The target was a bacterial protein with a MarR-type helix-turn-helix domain, a fold common among transcriptional regulators. Its binding site was a mostly helical surface, with a nonpolar patch bordered by charged side chains.

The target sequence: MESLHYLLMKAHTMLNRQIITRAQEVGLSPGQPKVLEYLLLHGENNQKAIADFCEIEPATVGNILLRMEQAGLITRSNREGNRRSLYVTLTPLGWEAALGIERIFQAQEQLASADMTGEEVEQLRVLLDKFCRSALREAGDQV

The starting design, a 75-residue minibinder: GYSDEEILEIAKEYVYEGIDEFIDNMKKELKKLGLDGEDMKEYLKDLKEFMEKSFDEQFNENLDEYRDRWRKRLQ

Folding the sequences together gives this model.
């Protein structure tokens, strides 16, 4: 019987690999799908908020955003009165990519849960959410 | 082929259909949770309007580049 720690790592690794494979088929590199999802759901936001949501180190998120900007998926600008924070916005091409990656996420989650009932999927969501809330408290990451 | 105006309309419709699909999928998920009352309908309406307004702003600020990309795609 596999441990909970191992099952969580395995489930994430397998789902994420499928998402990265499908994202690469449409020209997206690792890290970009999560950023696109965040901006689609939350709109224009600063780099720190993006790094925090995506669970990516600040230096790494800067490189991802630079490449996305070079690919025409986002624009970055300083806000009036706040020269130390870059704000990130989806371009029209970025909107297409973000909506496309949402389709990929949904499709891969449906495939991964194909042997589960709808009730089992909902239970899994509730339990994972509880797990993540507890993990955040124990890590002292109460922001 | 397509005129500049026709290309932009095709591009805008493509994104708007994607937004509609995204909202419909959220509606289905919320319904599974029993959240299909008037409050949730208003939330989804507000979210859709927010997304459309946000896209429109970027669309209007990037017309030439976005049109050129779609022209190549439609060739």
């Amino acid at each position: 019987m596999e441990s909970l720690h191992y099952l969580l790592m395995k489930a994430h690794t397998m789902l994420n690999r499928q998402i990265i494979t499908r994202a690469q088929e449409v020209g997206l590199s690792p890290g970009q799908p999560k950023v696109l999802e965040y901006l689609l759901l939350h709109g224009e936001n600063n780099q720190k908020a993006i790094a925090d949501f995506c669970e990516i180190e600040p230096a790494t998120v800067g490189n991802i955003l630079l490449r996305m900007e070079q690919a025409g998926l986002i624009t970055r600008s300083n806000r009036e009165g706040n020269r130390r924070s870059l704000y990130v916005t989806l371009t029209p091409l970025g909107w297409e990519a973000a909506l496309g990656i949402e389709r990929i996420f949904q499709a891969q989650e449906q495939l991964a849960s194909a042997d589960m009932t709808g009730e089992e999927v909902e239970q899994l969501r509730v339990l994972l959410d509880k797990f993540c809330r507890s993990a955040l408290r124990e890590a002292g990451d109460q922001v | 082929g397509y005129s500049d105006e026709e290309i932009l309309e095709i591009a805008k419709e493509y994104v708007y259909e994607g937004i509609d699909e995204f909202i419909d999928n959220m509606k289905k998920e919320l319904k599974k949770l029993g959240l299909d009352g008037e409050d949730m309908k208003e939330y989804l309406k507000d979210l859709k309007e927010f997304m459309e307004k946000s896209f429109d702003e970027q669309f209007n600020e990037n017309l030439d580049e976005y049109r050129d990309r779609w022209r190549k795609r439609l060739q």

All structures and binding outcomes here were predicted by computer, and none was measured.

In the starting model, binder residues I19, F22, M51 and F55 covered the patch formed by target L40, L41, P92, W95 and L99. Binder Y66, W70 and R73 made polar contacts with target E96, and binder E21 paired with target R103. Each step made three mutations in the incumbent, the best binder so far.

Step 1 set Y14→M, I19→Q and Y66→F against the incumbent, and the variant was predicted to bind far more weakly. It could not be placed reliably on the target. I19 had rested on target W95 and L99, Y14 had touched target E96, and Y66 had hydrogen-bonded to that glutamate. Glutamine is costly to bury and phenylalanine lacks a hydroxyl, so both nonpolar and polar contacts may have suffered.

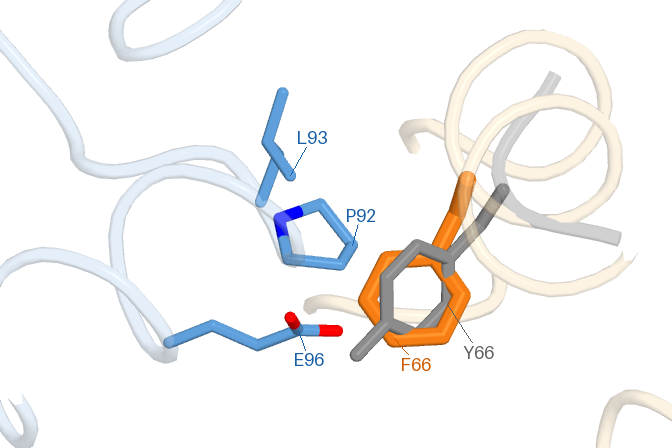
Y66→F overlaid on the earlier pose, with the old side chain gray, the new one orange, and target P92, L93 and E96 blue. Throughout, dashed lines are the polar contacts of just the one model drawn; the text follows the consensus of the predictions, so the two can differ.

In step 2, the call for G18→Q, E21→Y and Q58→R was that predicted binding went sharply down. No dependable pose emerged. Tyrosine could not keep the salt bridge from E21 to target R103. The added bulk may also have crowded target L99, beside G18, or target T89 and P92, where Q58 had lain.

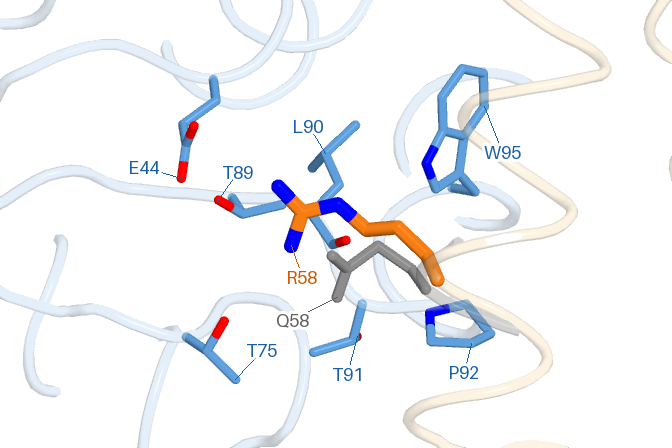
Q58→R overlaid on the earlier pose, near target T89, P92 and W95.

Step 3 evaluated F22→L, M51→K and Y66→K, and the prediction was strongly unfavorable. The variant's placement was uncertain. F22 had covered target L40 and L41, M51 target L40 and W95, and Y66 target P92 and E96. A smaller side chain and two new charges probably suited this largely nonpolar surface poorly.

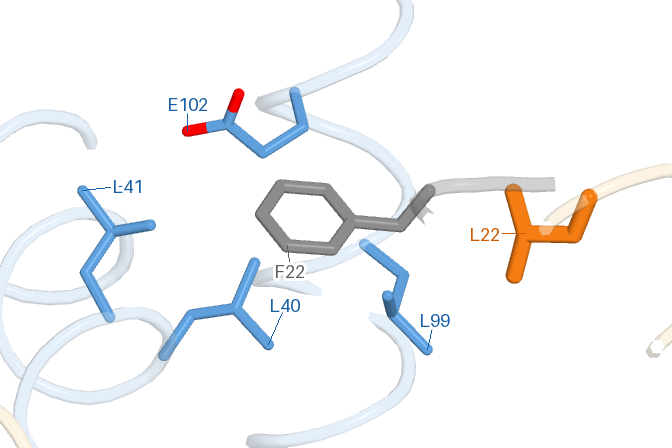
F22→L overlaid on the earlier pose, near target L40, L41 and E102.

The step 4 variant, Y14→F, L33→F and N62→H, was predicted to gain affinity and became the incumbent. In the binder's first helix, L33 had reached only target E122, whereas F33 spread over target G118 and V121 too. F14 stayed on target E96, and H62 on target P92. The ring's broader footprint was a plausible cause, though the three mutations were not separated.

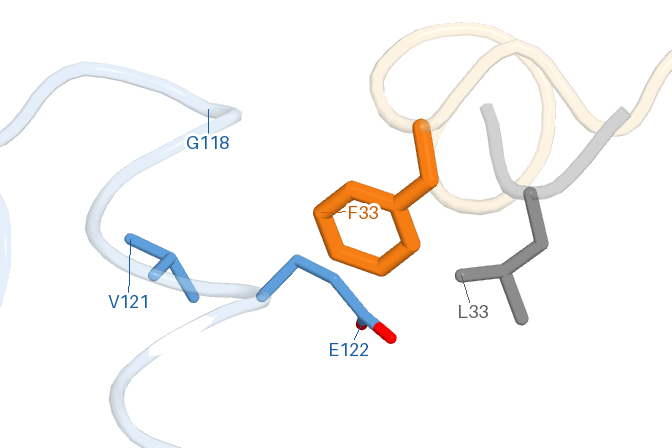
L33→F beside target G118, V121 and E122.

Against this new incumbent, F14→N, E29→K and F33→M in step 5 were predicted to bind about the same, and were not kept. N14 only grazed target E96, M33 only grazed target E122 and R125, and position 29 remained marginal near target Q106. The contacts did not explain why looser packing cost so little, but neither ring appeared indispensable.

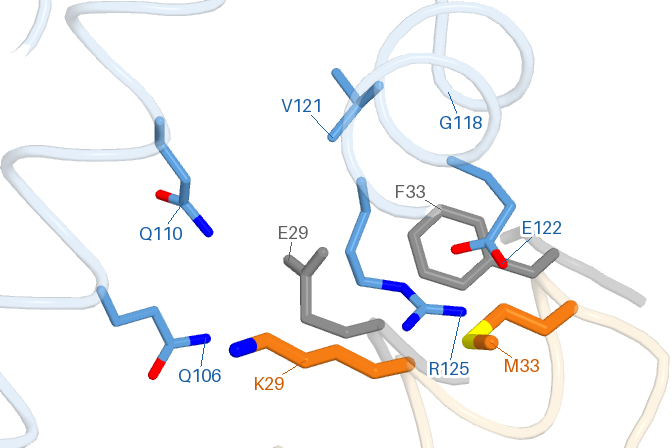
F33→M and E29→K near target Q106, Q110, E122 and R125.

For V15→Q, F33→N and S54→Q in step 6, computed binding was far down. There was no trustworthy pose. V15 and S54 had both lain against target W95, where two longer polar side chains may have fitted badly. Asparagine also offered target V121 much less nonpolar surface than F33 had.

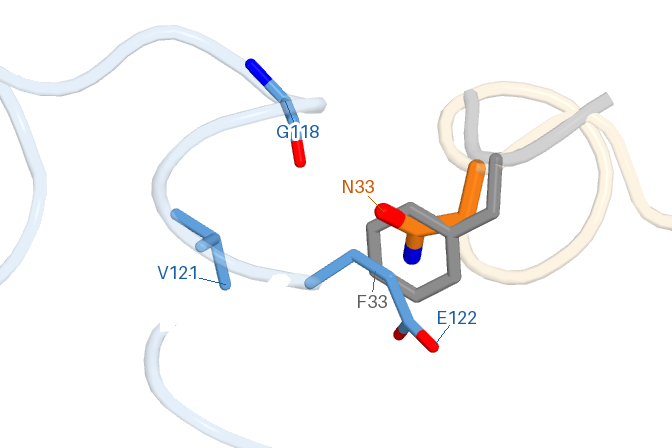
F33→N overlaid on the earlier pose, near target G118, V121 and E122.

Step 7 tested E21→R, H62→R and R73→A, and the computed effect was highly unfavorable. The complex was left unresolved. The mutations removed the binder's halves of the salt bridges to target R103 and E96, and replaced the ring on target P92 with a long cation. Repulsion between binder R21 and target R103 may have added to the loss.

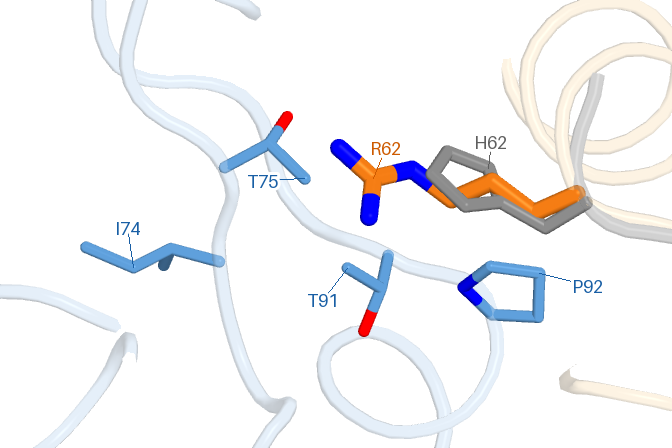
H62→R overlaid on the earlier pose, near target T75, T91 and P92.

With F33→L, R69→F and W70→H, the step 8 variant was expected to lose much affinity. L33 retained target E122 but gave up G118 and V121. F69 still met target L93, and H70 still hydrogen-bonded to target E96. Since reduced packing at position 33 had been tolerated in step 5, these contacts did not fully explain the drop.

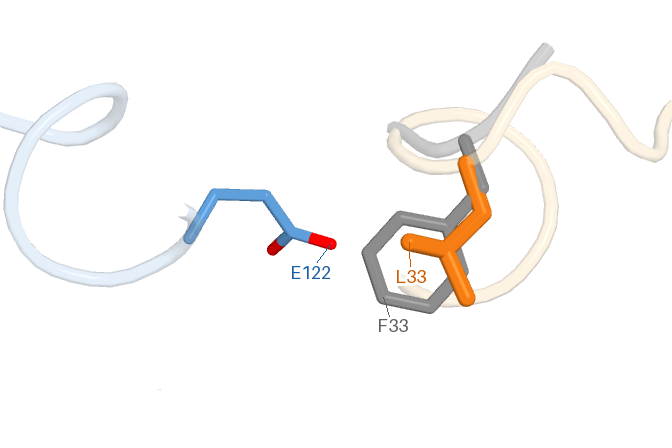
F33→L beside target E122, with the old binder overlaid on the new pose.

Step 9 compared N25→E, F33→K and R69→Y with the incumbent, and modelled binding was far weaker. No convincing pose was found. N25 had hydrogen-bonded to target Q106, F33 had covered target V121 and its neighbors, and R69 had lain on target L93. Lysine might in principle have paired with target E122, but any such attraction was apparently insufficient.

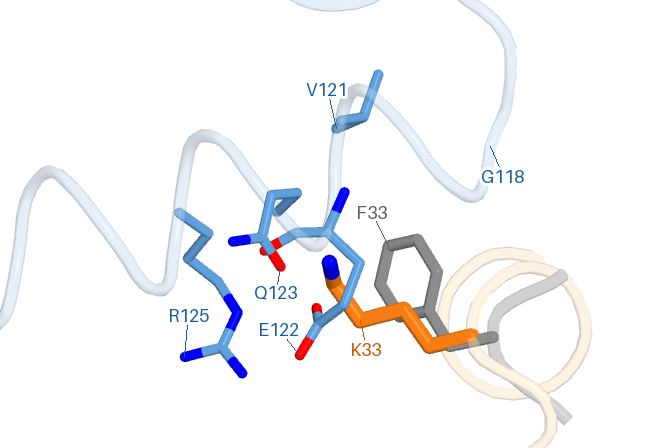
F33→K overlaid on the earlier pose, near target V121, E122 and R125.

The call for E21→Q, F50→Y and F59→E in step 10 was that predicted binding went down. Neutral Q21 lost the salt bridge to target R103. F50 had leaned on target H42, whereas Y50 merely brushed target G43, and position 59 stayed at the fringe of target P92. Either lost interaction could have mattered.

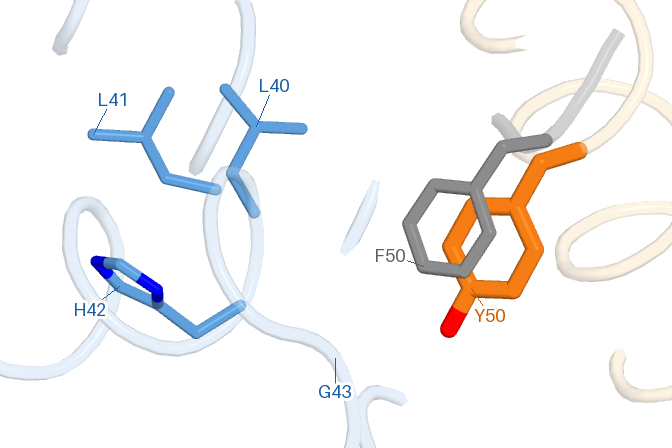
F50→Y beside target L41, H42 and G43.

Step 11 evaluated F33→Y, M51→L and S54→N, and the prediction was favorable, so all three were carried forward. Y33 lay on target V121 and E122, no longer on G118. In the binder's second helix, L51 kept target L40 and W95, N54 kept target W95, and the unchanged F50 gained target L41. Leucine, being less flexible than methionine, may have helped settle this nonpolar cluster, but the credit belonged to the set.

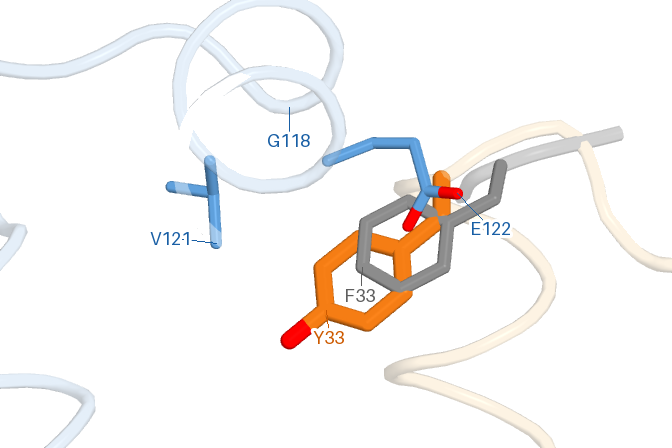
F33→Y beside target G118, V121 and E122.

The step 12 variant, N25→D, K32→F and R69→Y, was predicted to lose a great deal of affinity. It had no reliable pose. N25 had only skimmed target Q106, and K32 target G118 and E119, while R69 had rested on target L93. Those modest contacts explained little, although a more negative binder might have been less suited to the nearby target glutamates.

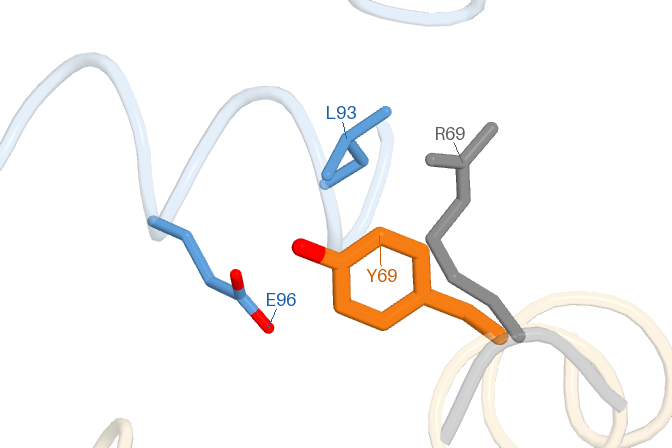
R69→Y overlaid on the earlier pose, near target L93 and E96.

Relative to the incumbent, N25→D, L35→Y and D36→S in step 13 gave far weaker predicted binding. Again the placement was uncertain. N25 had been peripheral, and in the binder's loop L35 had just reached target E122 while D36 had no consistent partner. The contacts offered no explanation, though a disturbed turn between the helices was possible.

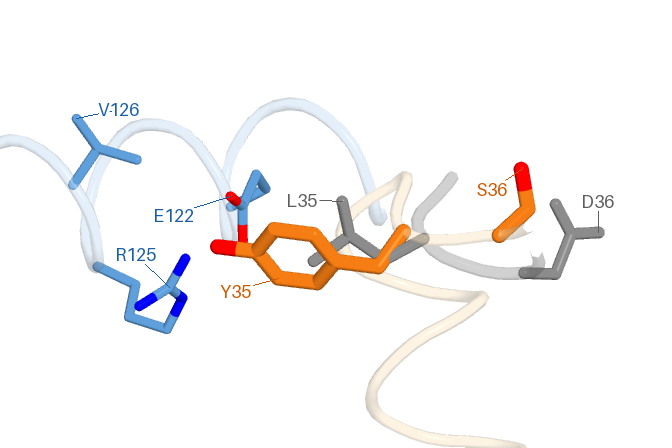
L35→Y and D36→S overlaid on the earlier pose, near target E122, R125 and V126.

For Y33→F, L51→M and N54→V in step 14, computed binding was down. F33 met target E122 and R125 instead of V121 and E122, while M51 and V54 kept their predecessors' partners. Binder F22 gained target L40, but binder F50 lost target L41. That contact had arrived in step 11 and left as two of its mutations were reversed, suggesting that it contributed.

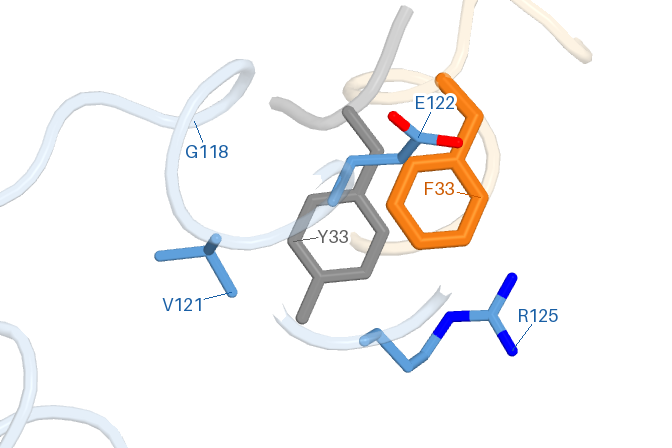
Y33→F beside target V121, E122 and R125.

Step 15 assessed N25→D, Q58→A and E61→K, and the prediction was roughly neutral, leaving the incumbent in place. A58 touched target P92 where Q58 had touched T89, and neither D25 nor K61 had a lasting partner. Binder H62 gained target T91, perhaps offsetting the packing that binder E21 lost against target R103. Tolerance of D25 here cast suspicion on its companions in steps 12 and 13.

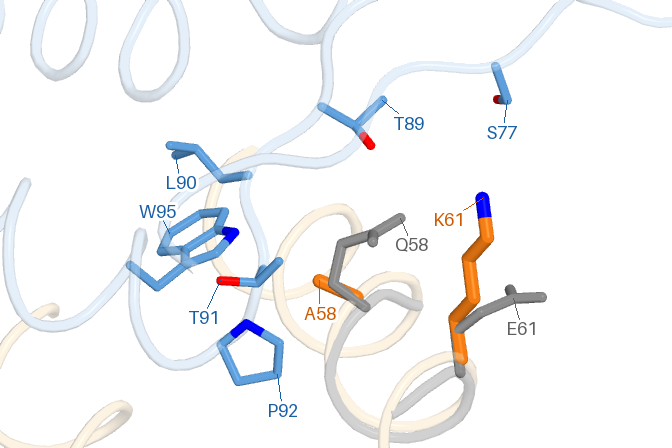
Q58→A and E61→K near target T89, T91 and P92.

With G18→L, Q58→A and R69→Y, the step 16 variant was expected to keep about the incumbent's affinity, and was not adopted. L18 settled on target L99, which glycine had hardly reached, and Y69 kept target L93. A58 again met target P92, and binder H62 target T91. However, binder V15 and I19 lost their packing on target W95, as did binder E21 on target R103. The leucine may have gained its contact at its neighbors' expense.

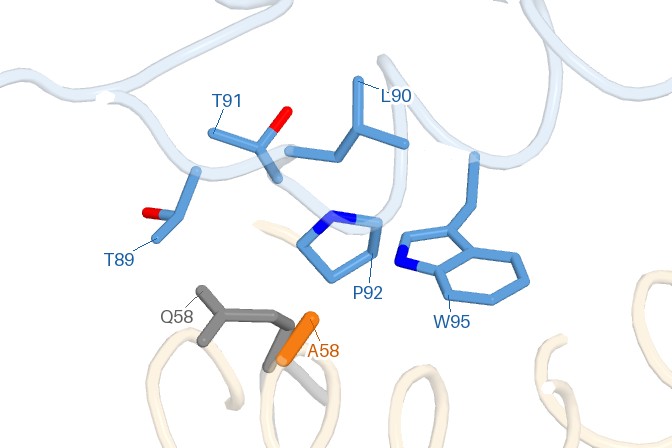
Q58→A beside target T89, P92 and W95.

Step 17 set I19→M, L35→D and Q58→L against the incumbent, and the variant was modelled as a far weaker binder. M19 retained target W95 and L99, and L58 moved from target T89 to L90 and W95. D35 lost the faint contact with target E122, and binder V15 came off target W95. Repacking around the tryptophan or repulsion between the two acids may have been responsible.

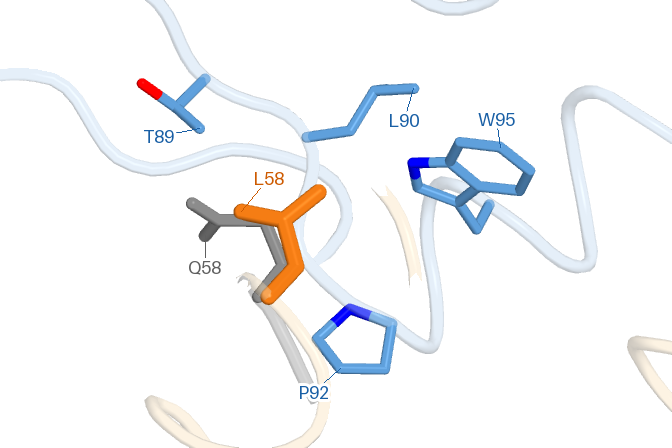
Q58→L beside target T89, L90 and W95.

The call for V15→E, E21→K and E29→G in step 18 was that predicted binding fell steeply. No credible pose remained. Glutamate brought a charge where valine had met target W95, and lysine reversed the charge facing target R103, both likely penalties. E29 had scarcely touched target Q106, but glycine could have loosened the binder's helix.

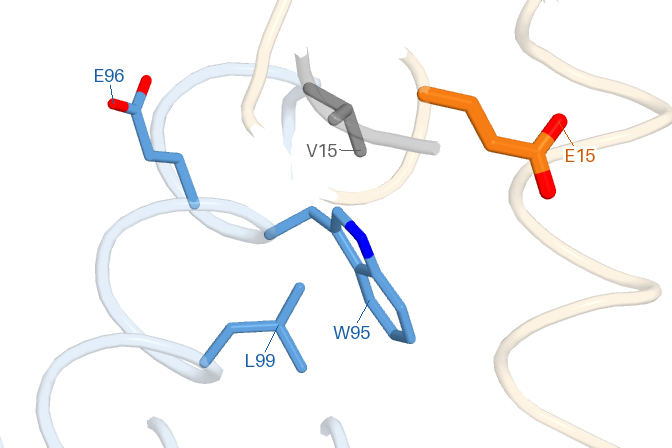
V15→E overlaid near target W95, E96 and L99.

Step 19 evaluated Y33→H, L51→I and Q58→E, and the prediction was strongly unfavorable. H33 added target G118 and a hydrogen bond to target E122, while I51 kept target L40 and W95, and E58 kept target T89. Elsewhere, binder F22 and L47 gained target L40 and L41 respectively, but binder V15 and I19 lost target W95, and binder F50 lost target L41. Isoleucine's branching near the backbone may have shifted the cluster, though similar losses at the tryptophan had been tolerated in step 16.

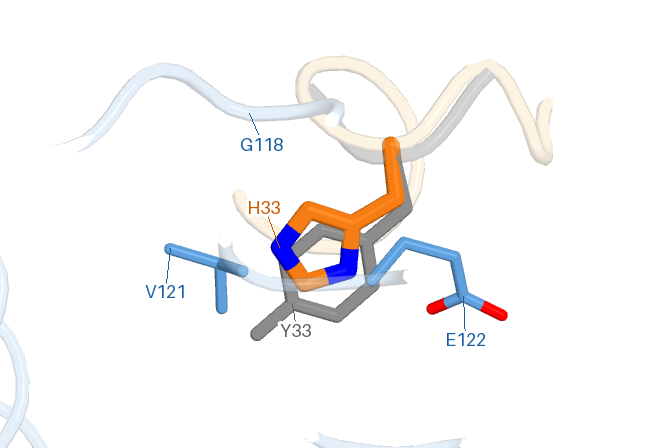
Y33→H beside target G118, V121 and E122.

The best design overall was the step 11 variant, which carried Y14→F, L33→Y, M51→L, S54→N and N62→H. It had a confidently modelled interface and was predicted to bind better than the start.

Its sequence: GYSDEEILEIAKEFVYEGIDEFIDNMKKELKKYGLDGEDMKEYLKDLKEFLEKNFDEQFNEHLDEYRDRWRKRLQ

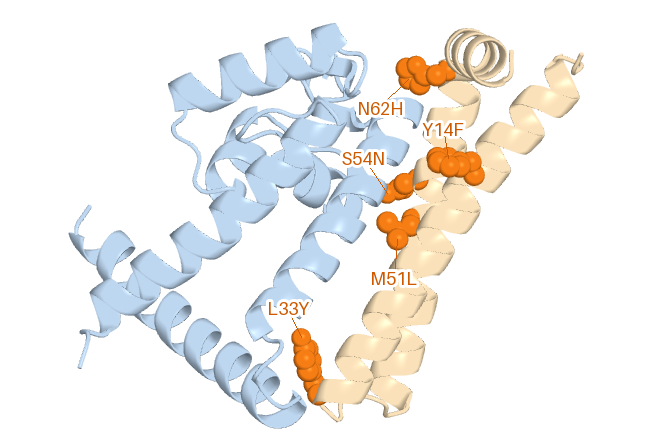
The final complex, with the target pale blue, the binder pale orange and the side chains that differ from the start as orange spheres.

The predictions favored a nonpolar center, with binder V15, I19, L51 and F55 around target W95, and binder F22 and F50 against target L41. Beside the tryptophan, binder position 54 did best in designs with a compact polar residue. Around this center they favored complementary polar groups: an acid at binder position 21 for target R103, and the donors Y66 and W70 with the cation R73 for target E96. Both improvements included phenylalanine or tyrosine at binder position 33, over target V121 and E122, although one variant tolerated methionine. Alanine at binder position 58 was also tolerated.

Because mutations came in threes, the warnings apply most firmly to combinations. The predictions disfavored those that put charges or long polar side chains into the nonpolar center, removed the salt bridges, or altered the loop between the binder's helices.